User: The target is a DUF6303 family protein from Streptomyces.
Target sequence: MTYEARMVTRFTGLWSLYIVTDSQWVSDWPAFDFARASAPNWAERMEALASLGYEPVNPEADWEWLELSEPDDYRVRLLARFPVQPLTSGAES
Starting binder sequence: NSKKKTLKEILEEIKKSKVKSSKEALKELKKLFKDIKGKSPKDLILQNEFIYDEFVEKNPGVDYSGVLSELKKALEEAVEEFEKENQ

Modelled complex:
């Protein structure tokens, strides 16, 4: 099953990554809080995905970045999207 | 009358939205924030942040300066109301 990972700053300005699922409750969507204002790098994003139980559908693909501009003060808010799937590895104990 | 809506219903309203000013955007976003079902304070916070992001993406030609600060206040009120109802 393919899902969409999204990465964006919360209203606090701190980066978060979450997986968009079929639940109507966003609090049920798997999420990882980076708890910092600087965007996570590729390796940090992969570690976050793995901690949530997900992996890239295509590990050679790049994340899609979108501008969610705020025209005042020249700050640009960015959102990133990436196709992911549940890890295929066996269970761990 | 005034009943809570699911996330899918809210997203459909966003797809139909056409706002041209910050005042219109604020009015519409406040209504969406009031209308969304949430199962917990955390869920309300996360859903309203998701709704804001979707709305801004759909309505990119609007000046959002000052809108976010007002919406943070509206979100705090919604969380307080939820907490009173579930004490």
């Amino acid at each position: 099953m393919t899902y969409e990972a999204r990465m964006v700053t919360r209203f606090t300005g701190l980066w978060s990554l979450y997986i968009v699922t079929d639940s109507q409750w966003v609090s049920d969507w798997p999420a990882f809080d980076f708890a910092r204002a600087s965007a996570p790098n590729w390796a940090e994003r992969m570690e976050a995905l793995a901690s949530l139980g997900y992996e890239p559908v295509n590990p050679e693909a790049d994340w899609e970045w979108l501008e969610l501009s705020e025209p005042d003060d020249y700050r640009v808010r960015l959102l990133a999207r990436f196709p992911v799937q549940p890890l295929t590895s066996g269970a761990e104990s | 009358n005034s009943k809570k809506k699911t996330l899918k219903e809210i997203l459909e309203e966003i797809k139909k939205s056409k706002v041209k000013s910050s005042k219109e955007a604020l009015k519409e976003l406040k209504k969406l924030f009031k209308d969304i079902k949430g199962k917990s304070p955390k869920d309300l916070i996360l859903q309203n942040e998701f709704i804001y992001d979707e709305f801004v993406e759909k309505n990119p030609g609007v000046d959002y300066s000052g809108v976010l600060s007002e919406l943070k206040k509206a979100l705090e009120e919604a969380v307080e109301e939820f907490e009173k109802e579930n004490q």
Every structure and every outcome discussed here is computed, and nothing has been measured in a laboratory. In the first round, two helix 3 residues of the binder change together: p.Asp43Phe and p.Tyr52Phe. What happens?

Advisor: The pair is predicted to bind far worse than the starting design, which stays the working design. Before the change, binder Asp43 packs against target Trp25 and Ser27, and its side chain hydrogen-bonds to Ser27 and to the backbone of Val26 and Ser27. Binder Tyr52 rests on target Phe11. With both substitutions, the model can't place the binder reliably, so no new contacts can be read. A likely factor is that Phe43 has no polar group with which to replace Asp43's hydrogen bonds.

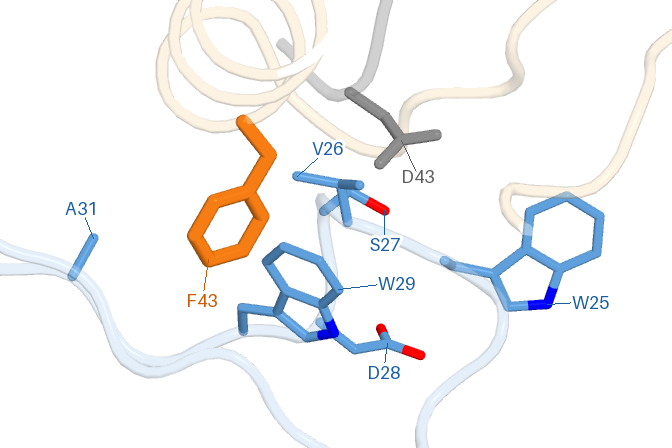
Close-up of p.Asp43Phe, with the old side chain in gray, the new one in orange, and target residues Trp25, Val26, Ser27, Asp28, Trp29 and Ala31 in blue. These views use one predicted model apiece and draw its polar contacts as dashes; some don't hold up in repeat predictions, and the text doesn't count them.

User: The next round joins p.Glu54Asp in helix 3 to p.Ser65Tyr in the loop before helix 4. How does that compare?

Advisor: It is predicted to bind far worse, and the working design is unchanged. Glu54 forms a salt bridge with target Arg6, while Ser65 packs on target Asp72 and hydrogen-bonds to it. The variant gets no dependable pose. Asp54 keeps the negative charge on a shorter side chain, so the bulk of Tyr65 beside Asp72 may be the larger problem, though the round can't separate the two.

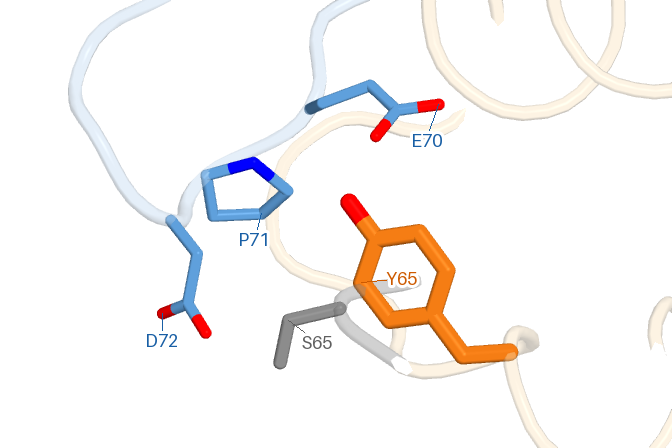
Close-up of p.Ser65Tyr, laid onto the earlier design's pose, with target residues Glu70, Pro71 and Asp72.

User: Now four substitutions at once: p.Ser40Thr in a loop, p.Gln47Asp and p.Glu57Gln in helix 3, and p.Leu68Phe in helix 4. Better or worse?

Advisor: Far worse, by prediction, so nothing is carried forward. In the working design Ser40 only grazes target Ser27. Gln47 packs on target Val26 and its side chain hydrogen-bonds to that residue's backbone, Glu57 forms a salt bridge with target Arg81, and binder Leu68 packs on target Phe11. Again the model settles on no trustworthy placement. One plausible contributor is Gln57, which is neutral and can't form a salt bridge with Arg81.

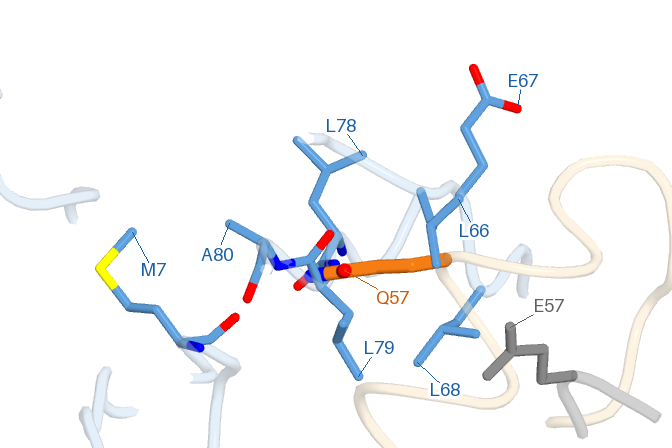
Close-up of p.Glu57Gln, laid onto the earlier design's pose, with target residues Met7, Leu66, Glu67, Leu68, Leu78, Leu79 and Ala80.

User: Then p.Phe50Tyr in helix 3 comes with p.Glu83Ile in helix 4. What is the outcome?

Advisor: This pair is predicted to bind better, and it becomes the working design. Phe50 packs on target Arg6, Tyr18 and Trp29, and Tyr50 keeps all three contacts. Residue 83 has no steady contact with the target before or after. Elsewhere, binder Asp53 loses its packing on target Leu68, and binder Asp63 no longer sits close to the like-charged Asp72 of the target. Tyr keeps the aromatic ring and adds a polar hydroxyl, which may suit this mixed surface, but the gain can't be assigned to either substitution alone.

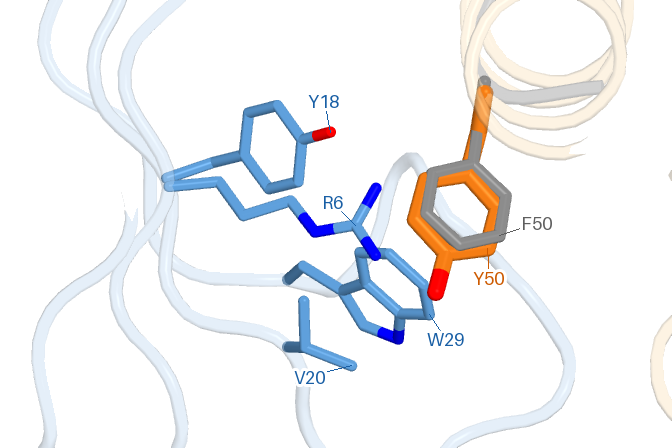
Close-up of p.Phe50Tyr, with target residues Arg6, Tyr18, Val20 and Trp29.

User: On that design, p.Ser40Glu in the loop is combined with three helix 3 substitutions: p.Asp43Glu, p.Glu49Arg and p.Asp53Tyr. Does it hold up?

Advisor: No: the variant is predicted to bind worse, and the working design stays. Glu43 keeps Asp43's hydrogen bonds and its packing on Trp25 but loses the packing on Ser27. Glu49 had packed on target Arg10 and Phe11, paired with Arg10 and hydrogen-bonded to Phe11's backbone. Arg49 pairs instead with target Glu70 and Asp72. Tyr53 gives up Asp53's salt bridge with target Arg77, packing on Leu68 and Leu79 and hydrogen-bonding to Glu70. The whole pose shifts, and binder Lys39 loses its salt bridge with target Asp28. Part of the cost may be that Arg49 now lies near target Arg77, which carries the same charge.

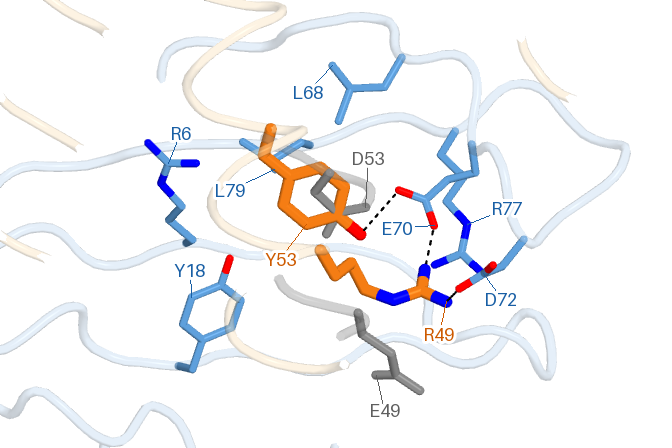
Close-up of p.Asp53Tyr and p.Glu49Arg, with target residues Arg6, Tyr18, Leu68, Glu70, Asp72, Arg77 and Leu79.

User: Another set of four: p.Leu46Ile and p.Glu57Asp in helix 3, with p.Lys72Arg and p.Leu75Gln in helix 4. These look mostly conservative. What do they do?

Advisor: Together they are predicted to bind far worse, so they are dropped. Ile46 keeps its packing on target Val26 and Ser27 but loses Arg10. Asp57 still pairs with target Arg81, and Arg72 keeps Lys72's contacts with Phe11. Leu75 had packed on Phe11, which Gln75 only grazes. Tyr50 also loses its contact with Arg6. Replacing greasy Leu75 with a polar side chain may weaken the grip on Phe11, yet these modest losses don't fully explain so large a drop.

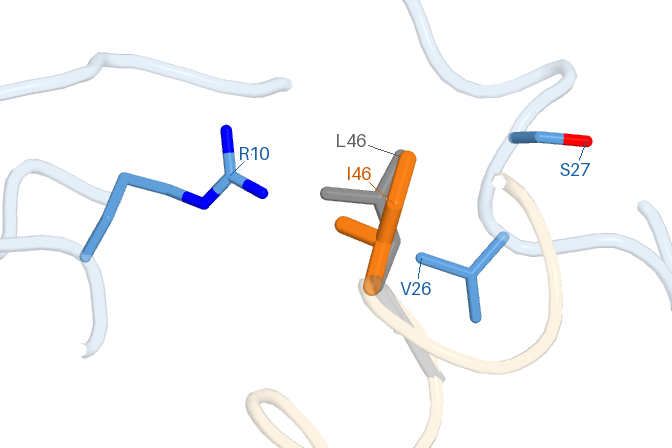
Close-up of p.Leu46Ile, with target residues Arg10, Val26 and Ser27.

User: Next come p.Asp43Phe and p.Gln47Glu in helix 3, p.Gly66His in a loop and p.Ser69Val in helix 4. How do they fare?

Advisor: They are predicted to bind far worse, and the working design remains. Asp43 and Gln47 both hold the target's Val26 and Ser27 stretch, with side-chain hydrogen bonds and packing. Gly66 has no steady contact, and Ser69 just brushes target Asp72. The model offers no firm pose for the variant. As before, losing Asp43's hydrogen-bonding group is a reasonable suspect, not a proven cause.

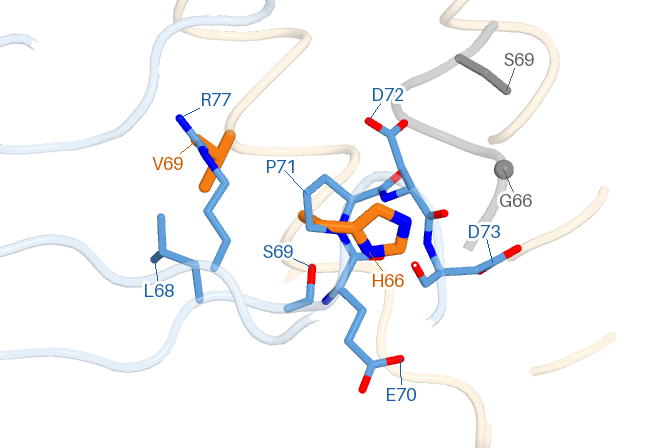
Close-up of p.Gly66His and p.Ser69Val, laid onto the earlier design's pose, with target residues Leu68, Ser69, Glu70, Pro71, Asp72, Asp73 and Arg77.

User: This round takes p.Asn1Gly and p.Thr6Lys near the start of the chain, plus p.Asn48Ala and p.Glu54Lys in helix 3. What is predicted?

Advisor: The set is predicted to bind better and becomes the working design. Residue 1 touches nothing steadily, and residue 48 grazes target Phe11 before and after. Lys6 packs on target Gln24, which Thr6 barely reached. Glu54 had a salt bridge with target Arg6, whereas Lys54 sits near it with the same charge, normally a drawback. However, Glu57 now pairs with Arg6 as well as Arg81, which may offset that loss, and Tyr50 gains packing on Val20. No single substitution can claim the improvement.

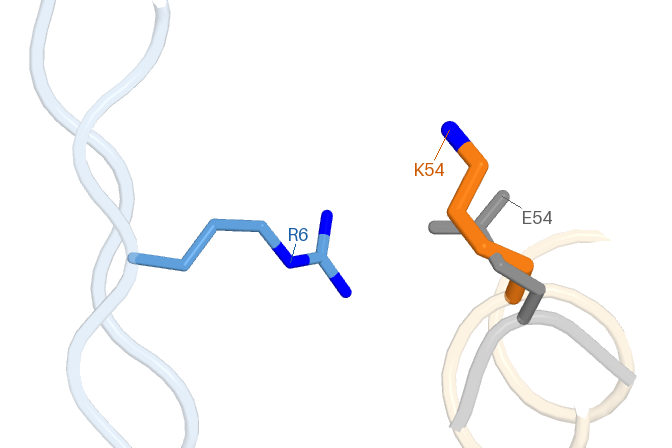
Close-up of p.Glu54Lys, with target residue Arg6.

User: From there, the substitutions are p.Lys39Glu in a loop, p.Asp43Tyr and p.Tyr50Phe in helix 3, and p.Leu75Trp in helix 4. The result?

Advisor: It is predicted to bind far worse, so none are kept. Lys39 packs on target Trp25 and forms a salt bridge with Asp28. Asp43 hydrogen-bonds nearby, Tyr50 packs on Arg6, Tyr18, Val20 and Trp29, and Leu75 covers Phe11. The variant has no pose worth interpreting. Glu39 would bring a negative charge to the place where Lys39 pairs with negative Asp28, which probably hurts.

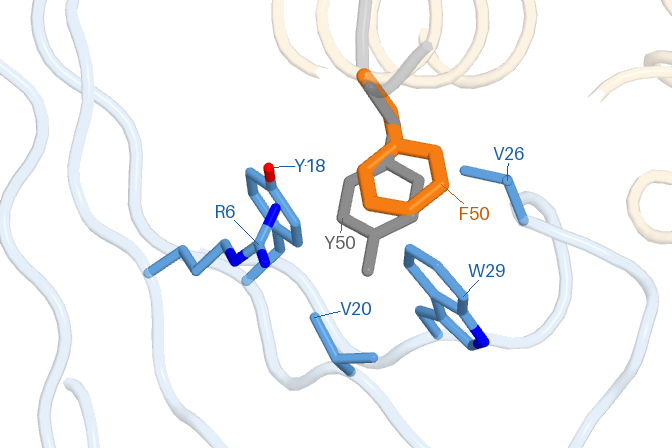
Close-up of p.Tyr50Phe, with target residues Arg6, Tyr18, Val20, Val26 and Trp29.

User: Now p.Lys3Tyr in the first loop, p.Ala48Phe and p.Glu57Ile in helix 3, and p.Leu68Lys in helix 4. Where does that land?

Advisor: Far below the working design in predicted binding, so that design stays. Residue 3 has no steady contact either way, and Phe48 loses even Ala48's faint touch on Phe11. Glu57 pairs with target Arg6 and Arg81 and packs on Leu66 and Leu79; Ile57 packs on Leu66 and Leu68 only. Lys68 still covers Phe11 and pairs with Glu70, but it lies near like-charged Arg77. Binder Lys6 and Leu7 also lose their packing on Gln24. The clearest candidate cause is the loss of Glu57's negative charge between two arginines.

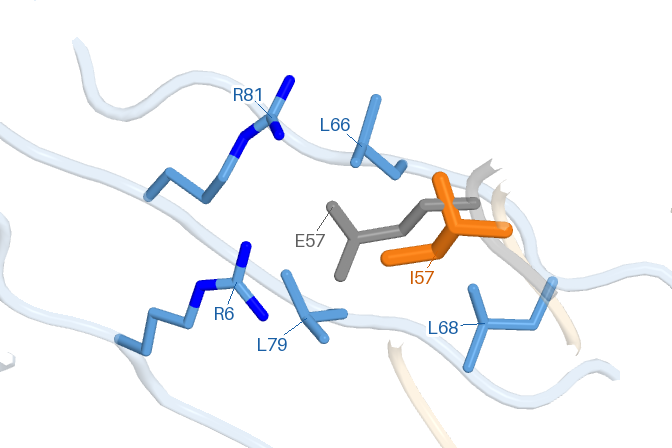
Close-up of p.Glu57Ile, with target residues Arg6, Leu66, Leu68, Leu79 and Arg81.

User: Four helix 4 substitutions follow: p.Leu68Gln, p.Ser69Lys, p.Leu71Ala and p.Lys72Glu. What do they do?

Advisor: They are predicted to bind better, and all four are carried forward. Gln68 keeps the packing on target Phe11 but loses Pro71. Residues 69 and 71 make no steady contact before or after. Glu72 still packs on Phe11, though Lys72's salt bridge with target Asp72 is gone. Leu7 also loses its packing on Gln24. On contacts alone this looks like a net loss, so they don't explain the gain.

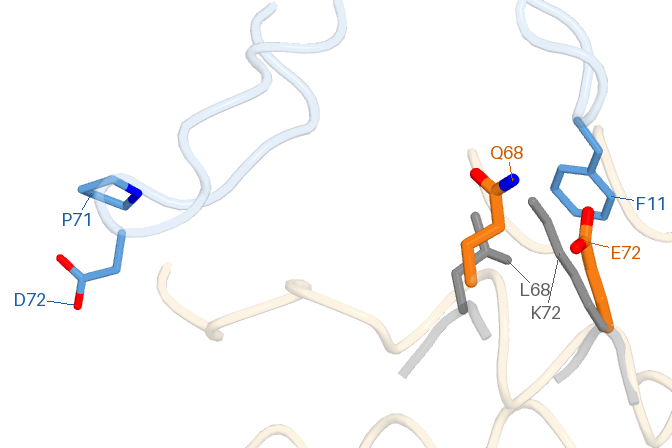
Close-up of p.Leu68Gln and p.Lys72Glu, with target residues Phe11, Pro71 and Asp72.

User: The following round has p.Lys6Thr and p.Lys37Asp in loops, p.Tyr50Phe in helix 3 and p.Glu72Lys in helix 4. Three of these restore starting residues. Does that matter?

Advisor: The combination is predicted to bind worse, and the working design is kept. Thr6 barely reaches target Gln24, and Asp37 barely reaches Trp25, where the lysines had packed. Phe50 keeps every contact of Tyr50, and Lys72 still packs on Phe11. The shorter side chains at 6 and 37 may simply cover less of the target, but the four effects can't be separated.

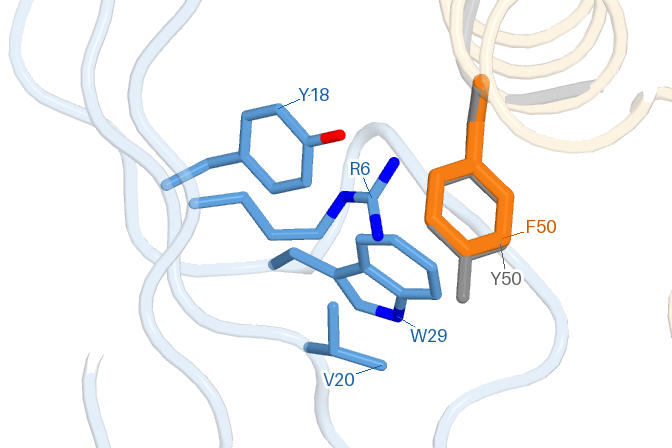
Close-up of p.Tyr50Phe, with target residues Arg6, Tyr18, Val20 and Trp29.

User: Next, p.Phe33Trp in helix 2 is paired with p.Asp43Phe in helix 3. What comes of it?

Advisor: The pair is predicted to bind far worse and is set aside. Phe33 only skims target Phe11, while Asp43 has its full set of contacts with Trp25, Val26 and Ser27. No credible pose emerges. Phe43's inability to make those side-chain hydrogen bonds fits the result, although Trp33 could also contribute.

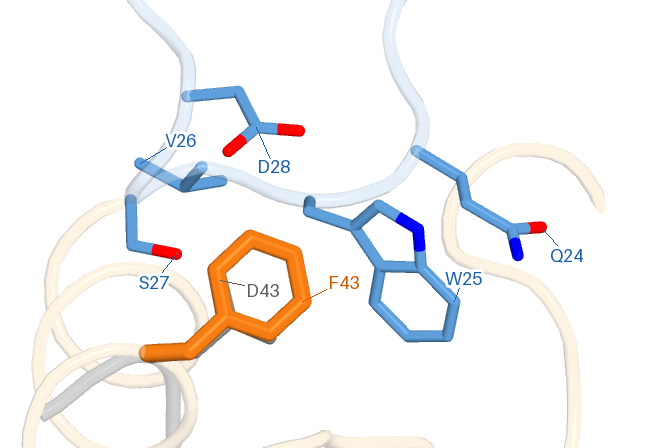
Close-up of p.Asp43Phe, laid onto the earlier design's pose, with target residues Gln24, Trp25, Val26, Ser27 and Asp28.

User: Then p.Lys6Arg in the first loop, p.Ala48Pro and p.Glu49Tyr in helix 3, and p.Val62Ile in the loop after it. How does this set do?

Advisor: It is predicted to bind far worse, leaving the working design in place. Tyr49 still packs on target Phe11 but loses the packing and salt bridge with Arg10 and the hydrogen bond to Phe11's backbone. Arg6 merely grazes Gln24, Pro48 loses Ala48's light touch on Phe11, and Leu75 no longer packs there. Residue 62 has no steady contact in either design. The missing negative charge opposite Arg10 is a likely part of the cost.

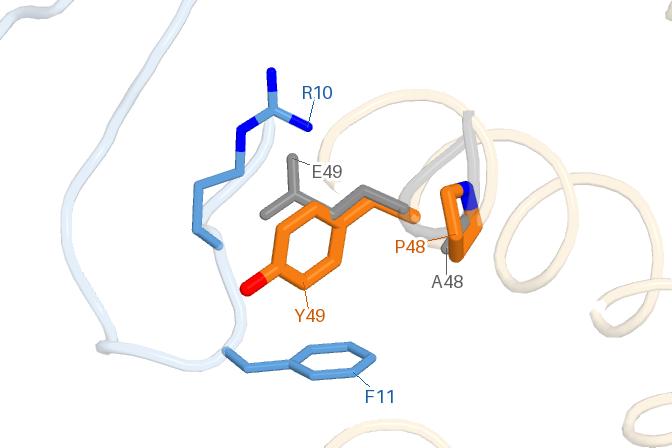
Close-up of p.Glu49Tyr and p.Ala48Pro, with target residues Arg10 and Phe11.

User: What about p.Glu49Asp, p.Tyr50Lys and p.Tyr52Thr in helix 3, with p.Val62Ile again?

Advisor: This one is also predicted to bind far worse, and nothing changes in the working design. It alters three neighboring contact residues: Glu49 on Arg10 and Phe11, Tyr50 on Arg6, Tyr18, Val20 and Trp29, and Tyr52 on Phe11. The model can't dock the result convincingly. Asp49 keeps its charge, so the trouble may lie more with Lys50, which swaps an aromatic ring for a positive charge near Arg6.

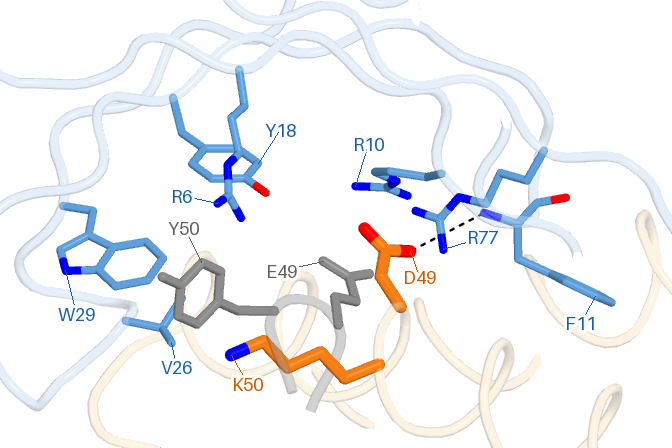
Close-up of p.Glu49Asp and p.Tyr50Lys, with target residues Arg6, Arg10, Phe11, Tyr18, Val26, Trp29 and Arg77.

User: And p.Phe33Val in helix 2, p.Lys39Trp in a loop, and p.Glu49Ile and p.Val56Leu in helix 3?

Advisor: Predicted binding is far worse, so the working design stands. Phe33 contributes only a faint touch on Phe11, and Val56 packs on target Leu68. Lys39 and Glu49 each pair with an opposite charge, Asp28 and Arg10 respectively. The variant's placement is too uncertain to read. Trp39 and Ile49 are both uncharged, so losing those two salt bridges is a sensible, if unproven, explanation.

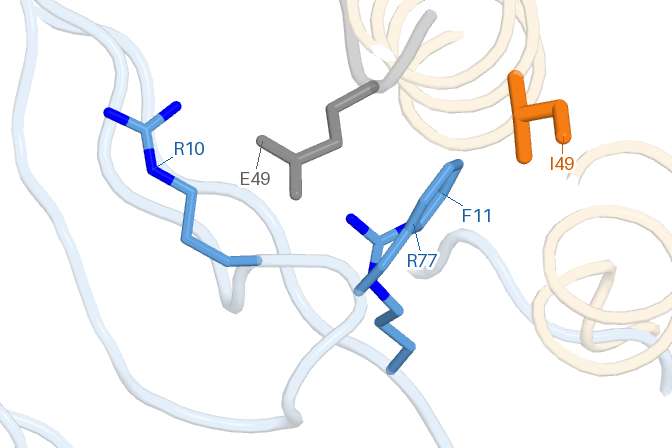
Close-up of p.Glu49Ile, laid onto the earlier design's pose, with target residues Arg10, Phe11 and Arg77.

User: Next, p.Val62Ile in the loop is joined by p.Glu72Tyr in helix 4. What is the verdict?

Advisor: The pair is predicted to bind worse and isn't adopted. Residue 62 still makes no steady contact. Tyr72 packs on target Phe11, as Glu72 did, but Leu75 loses its own packing there. The bulkier Tyr72 may disturb how helix 4 covers Phe11, though the contacts don't settle it.

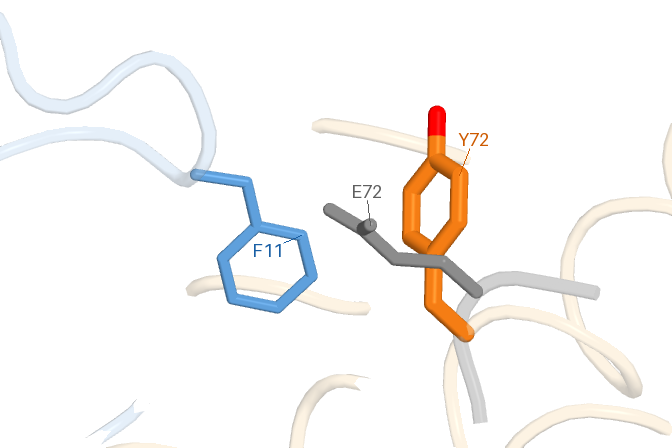
Close-up of p.Glu72Tyr, with target residue Phe11.

User: Which design is the overall best, and what does this target want from a binder?

Advisor: The best is the working design adopted with the four helix 4 substitutions, and it is predicted to bind far better than the start.
Final binder sequence: GSKKKKLKEILEEIKKSKVKSSKEALKELKKLFKDIKGKSPKDLILQAEYIYDKFVEKNPGVDYSGVQKEAEKALEEAVEEFIKENQ

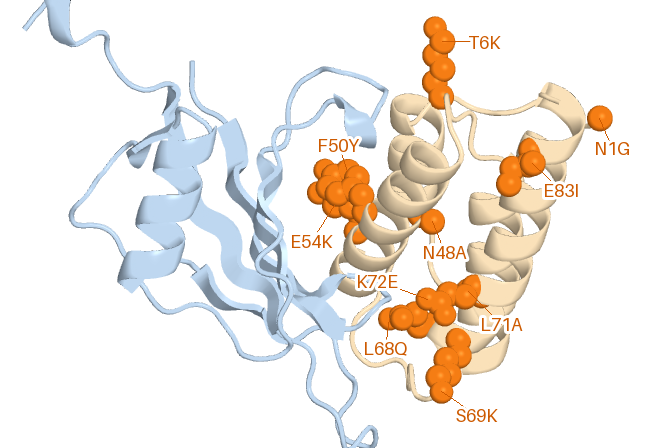
The whole final complex, with the target in pale blue, the binder in pale orange, and the side chains that differ from the start as orange spheres.

The predictions favor a binder whose helix 3 carries most of the interface. Position 43 wants a short acid: Asp hydrogen-bonds around target Val26 and Ser27, and every set replacing it with Phe, Tyr or even Glu falls. Position 49 wants Glu for target Arg10 and Phe11; sets with Arg, Tyr, Asp or Ile all fall. Position 57 also favors Glu, facing Arg6 and Arg81, since sets with Gln, Ile or Asp do poorly.

Position 50 wants an aromatic side chain, with Tyr apparently preferred to Phe, against Arg6, Tyr18, Val20 and Trp29. In the loops, Lys39 suits Trp25 and Asp28, and a long Lys at position 6 seems to help cover Gln24. On helix 4, Leu75 is the safer choice against Phe11, while positions 68 and 72 accept polar Gln and Glu.

What to avoid is removing or reversing the charges that pair with Arg10, Arg81 or Asp28, and putting bulky rings at position 43. Position 54 is a caution against counting salt bridges alone, because Lys there belongs to an improved set despite facing Arg6. All the substitutions were tried in groups, so these remain preferences to test one at a time.